# Minibinder substitutions against Chryseobacterium DinB

The target was the damage-inducible protein DinB from Chryseobacterium.

Target sequence: MATTLIKDIIRQIHDLHDGDLWLDETFAKKIDQVNEIQAFTRPLPDLHSPAELLSHLIVWRRAVMGRLNGQVVRLELDDPSNWKTNDELRLAGWEALKKDFYQSKQEIIDLLNDKDDDYLDTFSVDYEKDFRYFLQGLVHHDLYHLGQLGISVKYLKK

Starting binder sequence: HRSSVAAVSMYAVIAVLREELEEIRGLPLEERARRYQSLKRRAARLLKQVRTHDTVSDEDRDDLERRVLEVMARIEREDAEDAAAAA

Structure prediction before any mutation:
């Protein structure tokens, strides 16, 4: 069965993290510039810290993973886990958060590696959208917050 | 003629909607109205997908549409019954 779309999605997810992205901006490049003090610091009161952004991405990646595994996922925008506080996140630490962030990406890639393009036409049982919608959305969501991370890192380094 | 992956999974979505509608009976009345509105929105989104998805056969599309419309009608009826009982 065809795998062109699945392989393209995997490539996009990989390239956003540590690949040859056209924008020349990857998660690895930005995260490597952040020390533990900066990680939990909001560059401005209305902007998120690097830790808050990574945690937010992990939560939504795991929600997508749940849907891809046929689970009912009811994560609402006002759920406290959507935006955990810097005080909460500091308890686990920056090194643990970074590891979890890269692990969440690898979990998605590992799930997709044995799938074909027909898999993308499967509808999620809890949201009435297919897996293509959620996986494309995951790529878009990663890129959106990568932009925000770049701004935060720039201001934190002055 | 075998159903597509999309059609098969759409039948599963309908089953989940029916299960959630049954679960509402176990909830406090003040929570039920919110849950009916959520189910109405989800059923409407599914109906749109049933009508437009290009891998769904005409036979499956007709059957799926009928089943989704039946679930929507049931949600409306049960919402109205609970609203009358709470008055």
């Amino acid at each position: 069965m065809a795998t062109t779309l699945i392989k393209d999605i995997i490539r996009q997810i990989h390239d956003l993290h540590d690949g040859d992205l056209w924008l020349d901006e990857t998660f690895a490049k930005k995260i490597d510039q952040v020390n533990e003090i900066q990680a939990f610091t909001r560059p401005l009161p209305d902007l998120h810290s690097p830790a808050e952004l990574l945690s937010h991405l992990i939560v939504w990646r795991r929600a997508v993973m749940g849907r891809l595994n046929g689970q009912v996922v009811r994560l609402e925008l006002d759920d406290p886990s959507n935006w955990k506080t810097n005080d909460e996140l500091r308890l686990a630490g920056w090194e643990a958060l970074k590891k979890d962030f890269y692990q969440s990406k690898q979990e998605i890639i590992d799930l997709l590696n044995d799938k074909d393009d027909d898999y993308l036409d499967t509808f999620s049982v809890d949201y009435e959208k297919d897996f293509r919608y959620f996986l494309q959305g995951l790529v878009h969501h990663d890129l959106y917050h990568l932009g925000q991370l770049g701004i935060s890192v720039k201001y934190l380094k002055k | 003629h075998r159903s597509s992956v999309a059609a098969v999974s759409m039948y599963a979505v309908i089953a989940v909607l029916r299960e959630e509608l049954e679960e509402i009976r176990g909830l406090p009345l003040e929570e039920r109205a919110r849950r009916y509105q959520s189910l109405k929105r989800r059923a409407a989104r599914l109906l749109k997908q049933v009508r437009t998805h290009d891998t769904v056969s005409d036979e499956d599309r007709d059957d799926l549409e009928r089943r989704v419309l039946e679930v929507m009608a049931r949600i409306e009826r049960e919402d109205a019954e609970d609203a009358a009982a709470a008055a």

All structures and binding effects described here came from computation, and none was measured.

## 1. M10A/Q49F/H53R

The starting binder served as the first template. Its M10 (helix 1), Q49 (helix 2) and H53 (the following loop) all lay against the target's F123. The predicted effect of M10A/Q49F/H53R on binding was negative. The variant could not be placed reliably on the target. Changing so much around one aromatic ring may have spoiled the fit, with alanine offering far less surface than methionine.

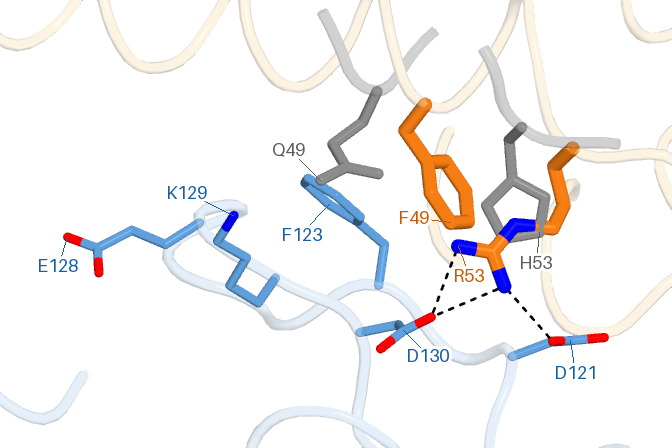
Q49F and H53R with target D121, F123, E128, K129 and D130, showing old side chains in gray, new ones in orange and target residues in blue. Throughout, dashed lines are the polar contacts of just the one model drawn; a bond that most other predictions lack is treated as absent in the text.

## 2. V5R/R34K/H53Y

Binder V5, in helix 1, touched the target's T122, and H53 touched its F123. R34, in helix 2, had no lasting contact. V5R/R34K/H53Y improved predicted affinity, and the variant became the template.

R5 formed a salt bridge with target D118 and rested against Y119 and T122, while K34 stayed out of contact. Y53 packed against target F123, D121 and D130 and hydrogen-bonded to D121, D130 and R132. Binder T55 also gained a hydrogen bond to D121. Tyrosine plausibly suited this site by offering a ring to the phenylalanine and a hydroxyl to its charged neighbors, although R5 may have shared the credit.

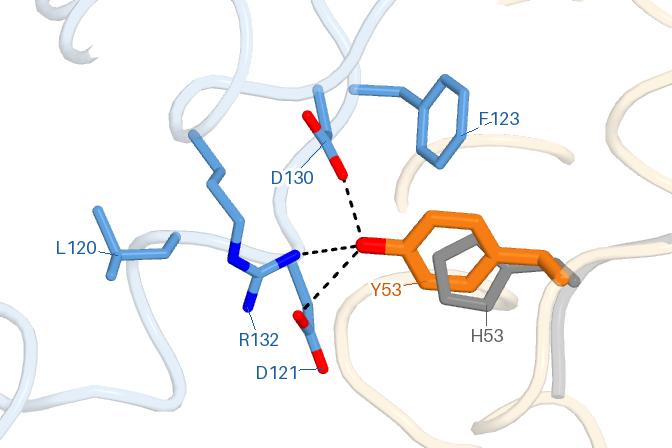
H53Y with target L120, D121, F123, D130 and R132.

## 3. A6R/S9T/Q49T

Binder A6, in helix 1, sat against target D121 and F123. S9 touched T122 and F123 and hydrogen-bonded to the F123 backbone, and Q49 also met F123. With A6R/S9T/Q49T, binding was expected to be much poorer. No dependable complex emerged. The small residues at 6 and 9 probably let helix 1 approach closely, leaving little room for arginine or even threonine's extra methyl.

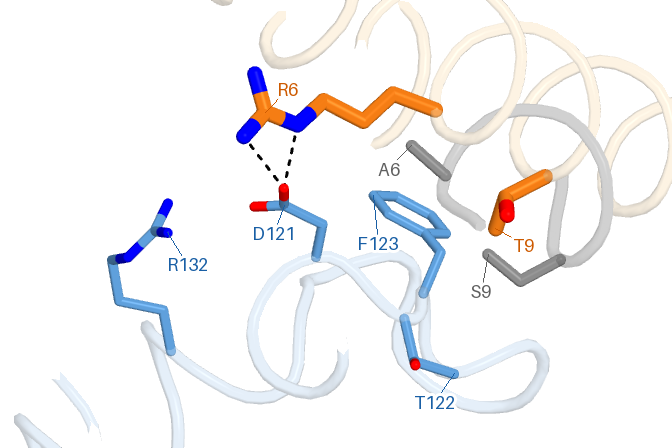
A6R and S9T with target D121, T122, F123 and R132.

## 4. R42F/Q49E/Y53N

Binder R42, in helix 2, formed a salt bridge with target E128 and a hydrogen bond to the V125 backbone. Q49 and Y53 flanked target F123, with Y53 also bonding to D121, D130 and R132. The computed effect of R42F/Q49E/Y53N was strongly negative, and the binding position became uncertain. Phenylalanine could not replace arginine's polar bonds, and asparagine lacked tyrosine's ring and reach, so either loss could have contributed.

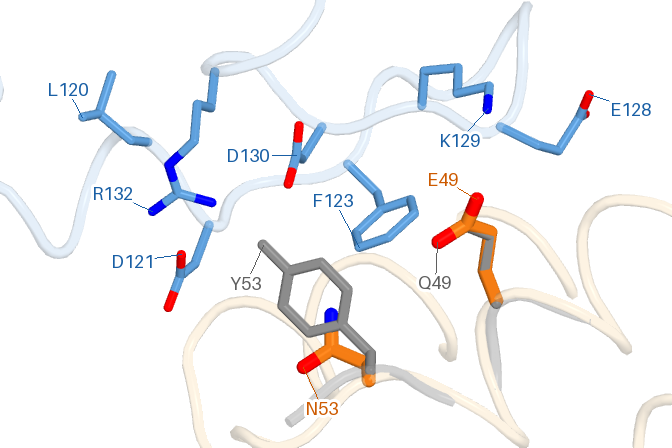
Y53N and Q49E, overlaid on the template's pose, with target L120, D121, F123, E128, K129, D130 and R132.

## 5. A6S/R42N/Y53F

Binder A6 bordered target D121 and F123, R42 paired with E128, and Y53 bonded to D121, D130 and R132. A6S/R42N/Y53F greatly weakened predicted affinity, leaving no trustworthy arrangement of the two proteins. Phenylalanine kept the ring at 53 but lacked the hydroxyl, and asparagine removed the charge at 42. These losses seemed likelier causes than the small change at 6, though none was tested alone.

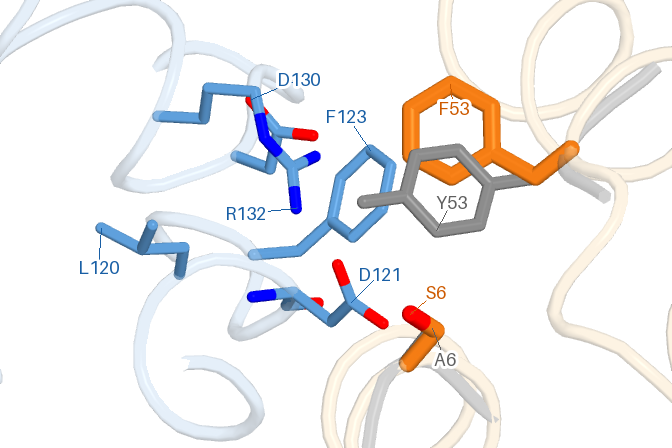
Y53F and A6S, overlaid on the template's pose, with target L120, D121, F123, D130 and R132.

## 6. R45K/Y53H/T55N

Binder R45, in helix 2, formed a salt bridge with target E128. In the loop, Y53 and T55 both hydrogen-bonded to target D121. With R45K/Y53H/T55N, binding was likely to be far poorer. The variant found no reliable position. Returning to histidine presumably gave up the tyrosine's bonds, but the starting binder had docked with H53, so the other substitutions may also have mattered.

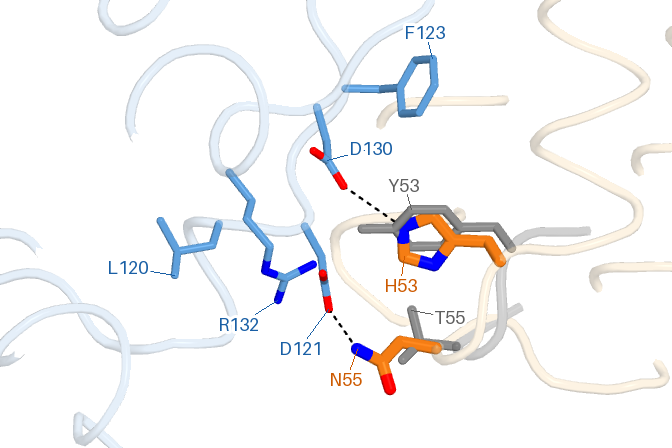
Y53H and T55N with target L120, D121, F123, D130 and R132.

## 7. R5N/A12K

Binder R5 formed a salt bridge with target D118 and touched Y119 and T122. A12, further along helix 1, made no regular contact. The predicted effect of R5N/A12K was positive, and this variant became the template.

N5 hydrogen-bonded to the backbone of target D118, K12 grazed V125, and Y53 lost its bond to R132. These contacts did not clearly explain the gain. A short side chain bonding to backbone may have held the helix more precisely than a flexible, exposed salt bridge.

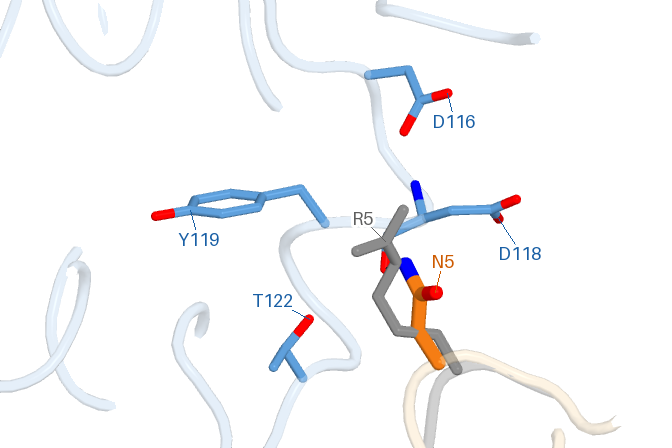
R5N with target D116, D118, Y119 and T122.

## 8. S9D/Y53F

Binder S9 hydrogen-bonded to the backbone of target F123, and Y53 to target D121 and D130. S9D/Y53F sharply lowered computed affinity, and no convincing complex formed. Both substitutions removed a hydroxyl. Aspartate normally cannot donate a hydrogen bond and would have brought charge into a close contact, while phenylalanine could have left the target's aspartates without a partner.

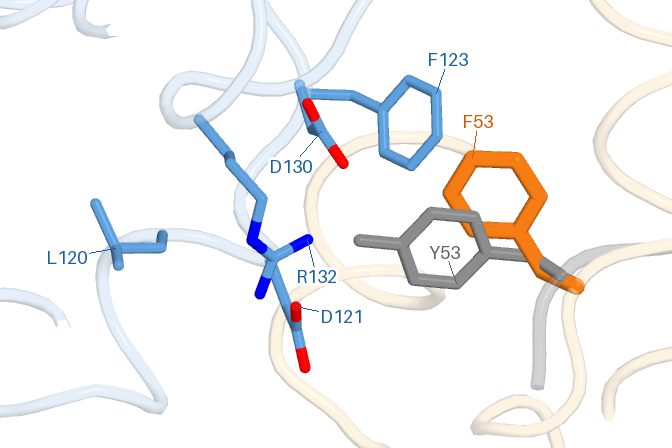
Y53F, overlaid on the template's pose, with target L120, D121, F123, D130 and R132.

## 9. A6R/M10V/R42H

Binder A6 and M10 lay against target F123. R42 touched target D126 and paired with E128, though it also sat near the like-charged R74. With A6R/M10V/R42H, binding was expected to be much poorer. The modelled placement was unreliable. Arginine may have crowded position 6, valine has less reach than methionine and favors helices less, and the mostly neutral histidine was an unlikely partner for E128.

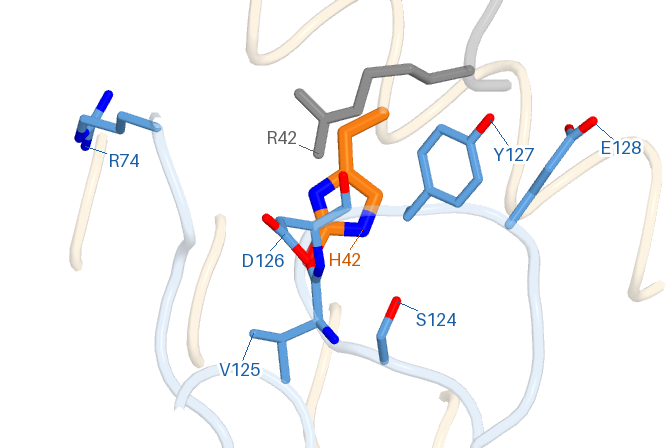
R42H with target R74, S124, V125, D126, Y127 and E128.

## 10. N5R/R42I/T55Y

Binder N5 bonded to the backbone of target D118, R42 paired with E128, and T55 only brushed D121. The effect of N5R/R42I/T55Y on predicted binding was strongly negative, with no well-defined complex. Since an earlier template had accommodated R5, suspicion fell more on the lost charge at 42 or the added bulk at 55.

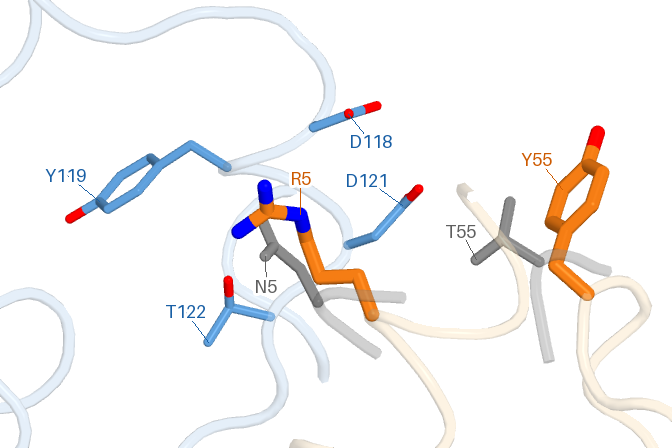
N5R and T55Y with target D118, Y119, D121 and T122.

## 11. S9F/M10Y/V13D

Along helix 1, binder S9 and M10 met target F123, while V13 touched target V125 and E128. S9F/M10Y/V13D weakened modelled affinity by a wide margin. The variant could not be docked with any certainty. The new rings probably overfilled the space by F123, and aspartate would have put a negative charge beside both the nonpolar V125 and the acidic E128.

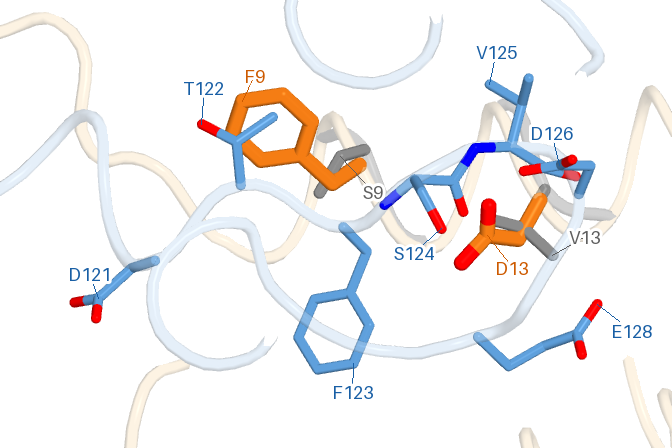
S9F and V13D, overlaid on the template's pose, with target D121, T122, F123, S124, V125, D126 and E128.

## 12. A6I/S9R/E20Y

Binder A6 and S9 sat against target F123, and E20, later in helix 1, formed a salt bridge with target R74. With A6I/S9R/E20Y, binding was predicted to be far poorer, and no credible pose remained. Crowding at 6 and 9 was again plausible. Tyrosine also removed the charge that had paired with R74, at an unknown cost.

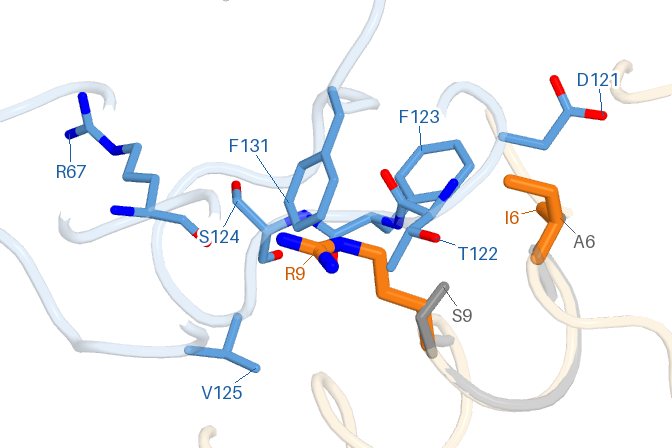
S9R and A6I, overlaid on the template's pose, with target R67, D121, T122, F123, S124, V125 and F131.

## 13. N5R/I24A

Binder N5 bonded to the backbone of target D118, whereas I24, in helix 1, had no sustained target contact. The computed effect of N5R/I24A was strongly negative. The binder's position was left unresolved. The contacts did not account for so large a drop, given that R5 had been tolerated before. Shrinking I24 may have loosened the binder's own helical packing.

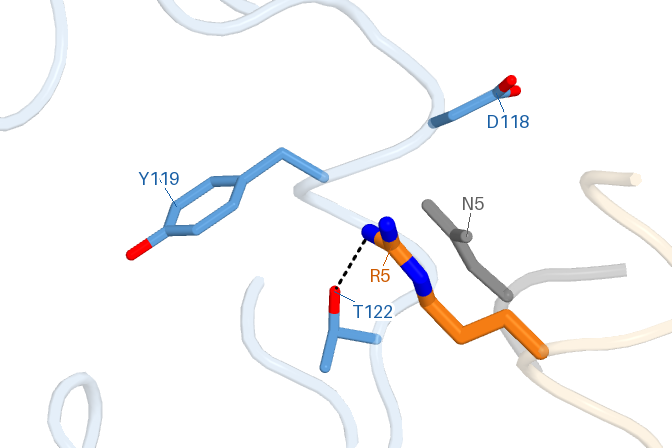
N5R with target D118, Y119 and T122.

## 14. Q37R/Q49F/Y53R

Binder Q37, in helix 2, had no persistent contact. Q49 and Y53 touched target F123, and Y53 also bonded to D121 and D130. Q37R/Q49F/Y53R weakened predicted affinity.

The complex still formed, with R37 making no lasting contact. F49 and R53 both met target F123, and R53 made salt bridges with D121 and D130. Binder T55 settled against D121, but E20 lost its bridge to R74. Arginine apparently satisfied the aspartates but may have fitted less well than tyrosine's flat ring. As in variant 1, its effect could not be separated from that of F49.

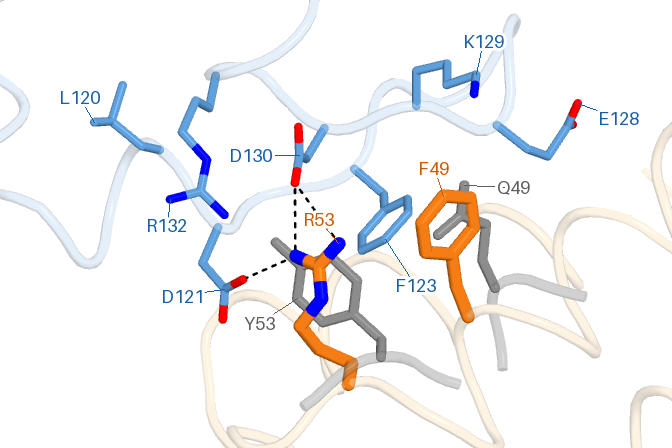
Y53R and Q49F with target L120, D121, F123, E128, K129, D130 and R132.

## 15. A6I/E20D/Y53F

Binder A6 touched target F123, E20 paired with R74, and Y53 bonded to D121 and D130. With A6I/E20D/Y53F, binding was likely to be much poorer. No reliable binding mode appeared. E20D kept its charge, so the bulk at 6 and the missing hydroxyl at 53 were the more plausible causes.

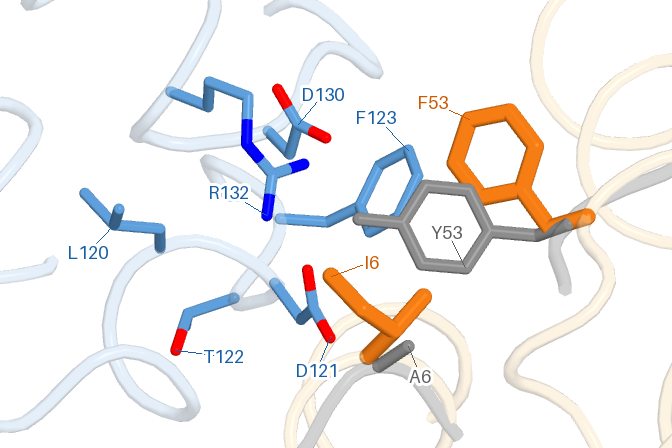
Y53F and A6I, overlaid on the template's pose, with target L120, D121, T122, F123, D130 and R132.

## 16. N5P/V16I/R42V

Binder N5 bonded to the backbone of target D118, V16 in helix 1 touched V125, and R42 paired with E128. The predicted effect of N5P/V16I/R42V was strongly negative, and the docking was inconclusive. Proline could not supply asparagine's side-chain bond and may have distorted the helix, while valine could not form the salt bridge. The milder V16I could not be judged separately.

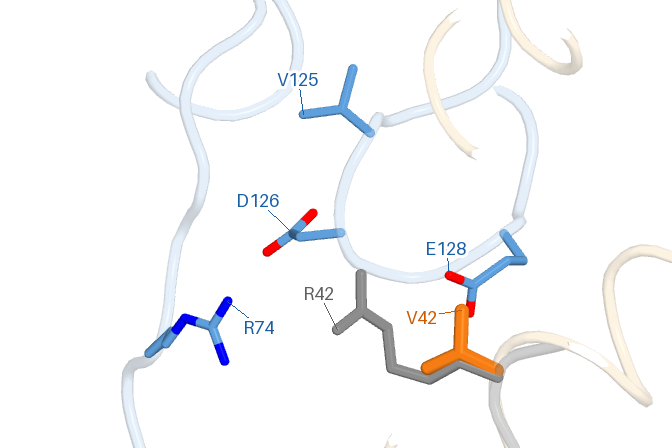
R42V, overlaid on the template's pose, with target R74, V125, D126 and E128.

## 17. V13I/Q49D/V71L

Binder V13 lay against target V125 and E128, and Q49 against F123. V71, in helix 3, made no regular target contact. V13I/Q49D/V71L improved predicted affinity, and the variant became the template.

I13 kept the valine's contacts and also reached target F123. D49 remained against F123, and L71 stayed off the target. Binder N5 gained hydrogen bonds to target D118 and T122, while S9 lost contact with T122 and E20 lost its bridge to R74. Isoleucine's extra carbon may have filled a gap beside F123, though none of the substitutions was isolated.

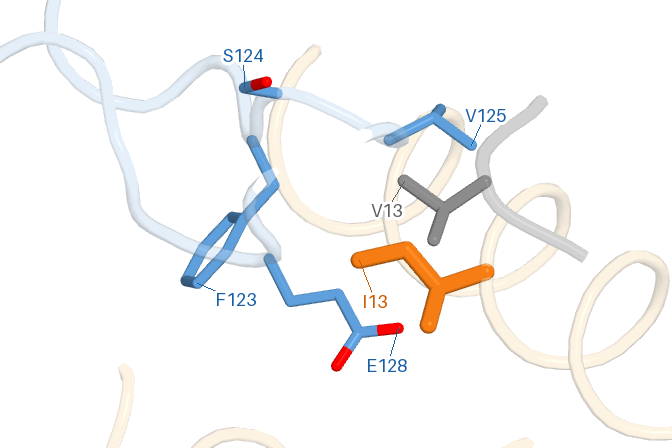
V13I with target F123, S124, V125 and E128.

## The resulting design

Variant 17 was the best overall, with far better predicted binding than the start and a confidently modelled interface. It carried V5N/A12K/V13I/R34K/Q49D/H53Y/V71L.

Final binder sequence: HRSSNAAVSMYKIIAVLREELEEIRGLPLEERAKRYQSLKRRAARLLKDVRTYDTVSDEDRDDLERRVLELMARIEREDAEDAAAAA

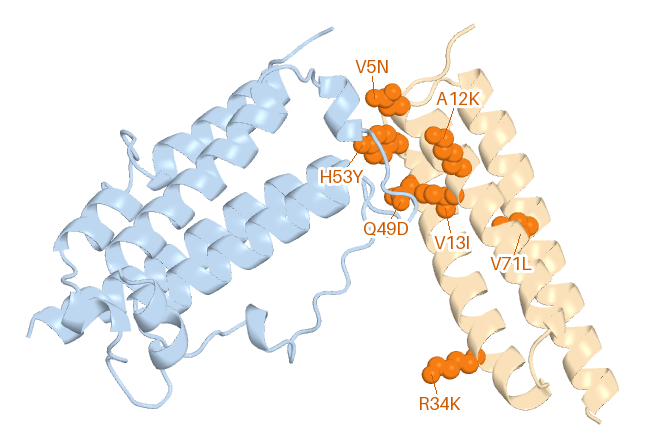
The whole final complex, with the target pale blue, the binder pale orange and side chains that differ from the start as orange spheres.

## What the predictions favored

The interface centered on the target's stretch from D118 to R132, especially the loop bearing F123 and V125. The predictions favored surrounding F123 with small residues at binder positions 6 and 9 (alanine, and a serine bonding to the target backbone) and larger nonpolar ones at 10 and 13 (methionine and isoleucine). V16 and K12 covered target V125. Position 49 also touched F123, and the short, polar aspartate was compatible there.

Around this patch, the favored designs supplied polar partners. Tyrosine at 53 combined ring packing with hydrogen bonds to target D121, D130 and R132, supported by T55 at D121. Asparagine at 5 bonded to target D118 and T122, and arginines at 42 and 45 paired with E128. The bridge from binder E20 to target R74 appeared dispensable.

The predictions argued against enlarging positions 6 or 9, putting an acid at 13, removing the charge at 42, or replacing Y53, even with phenylalanine. Because every variant combined substitutions, these preferences were inferred from patterns across variants.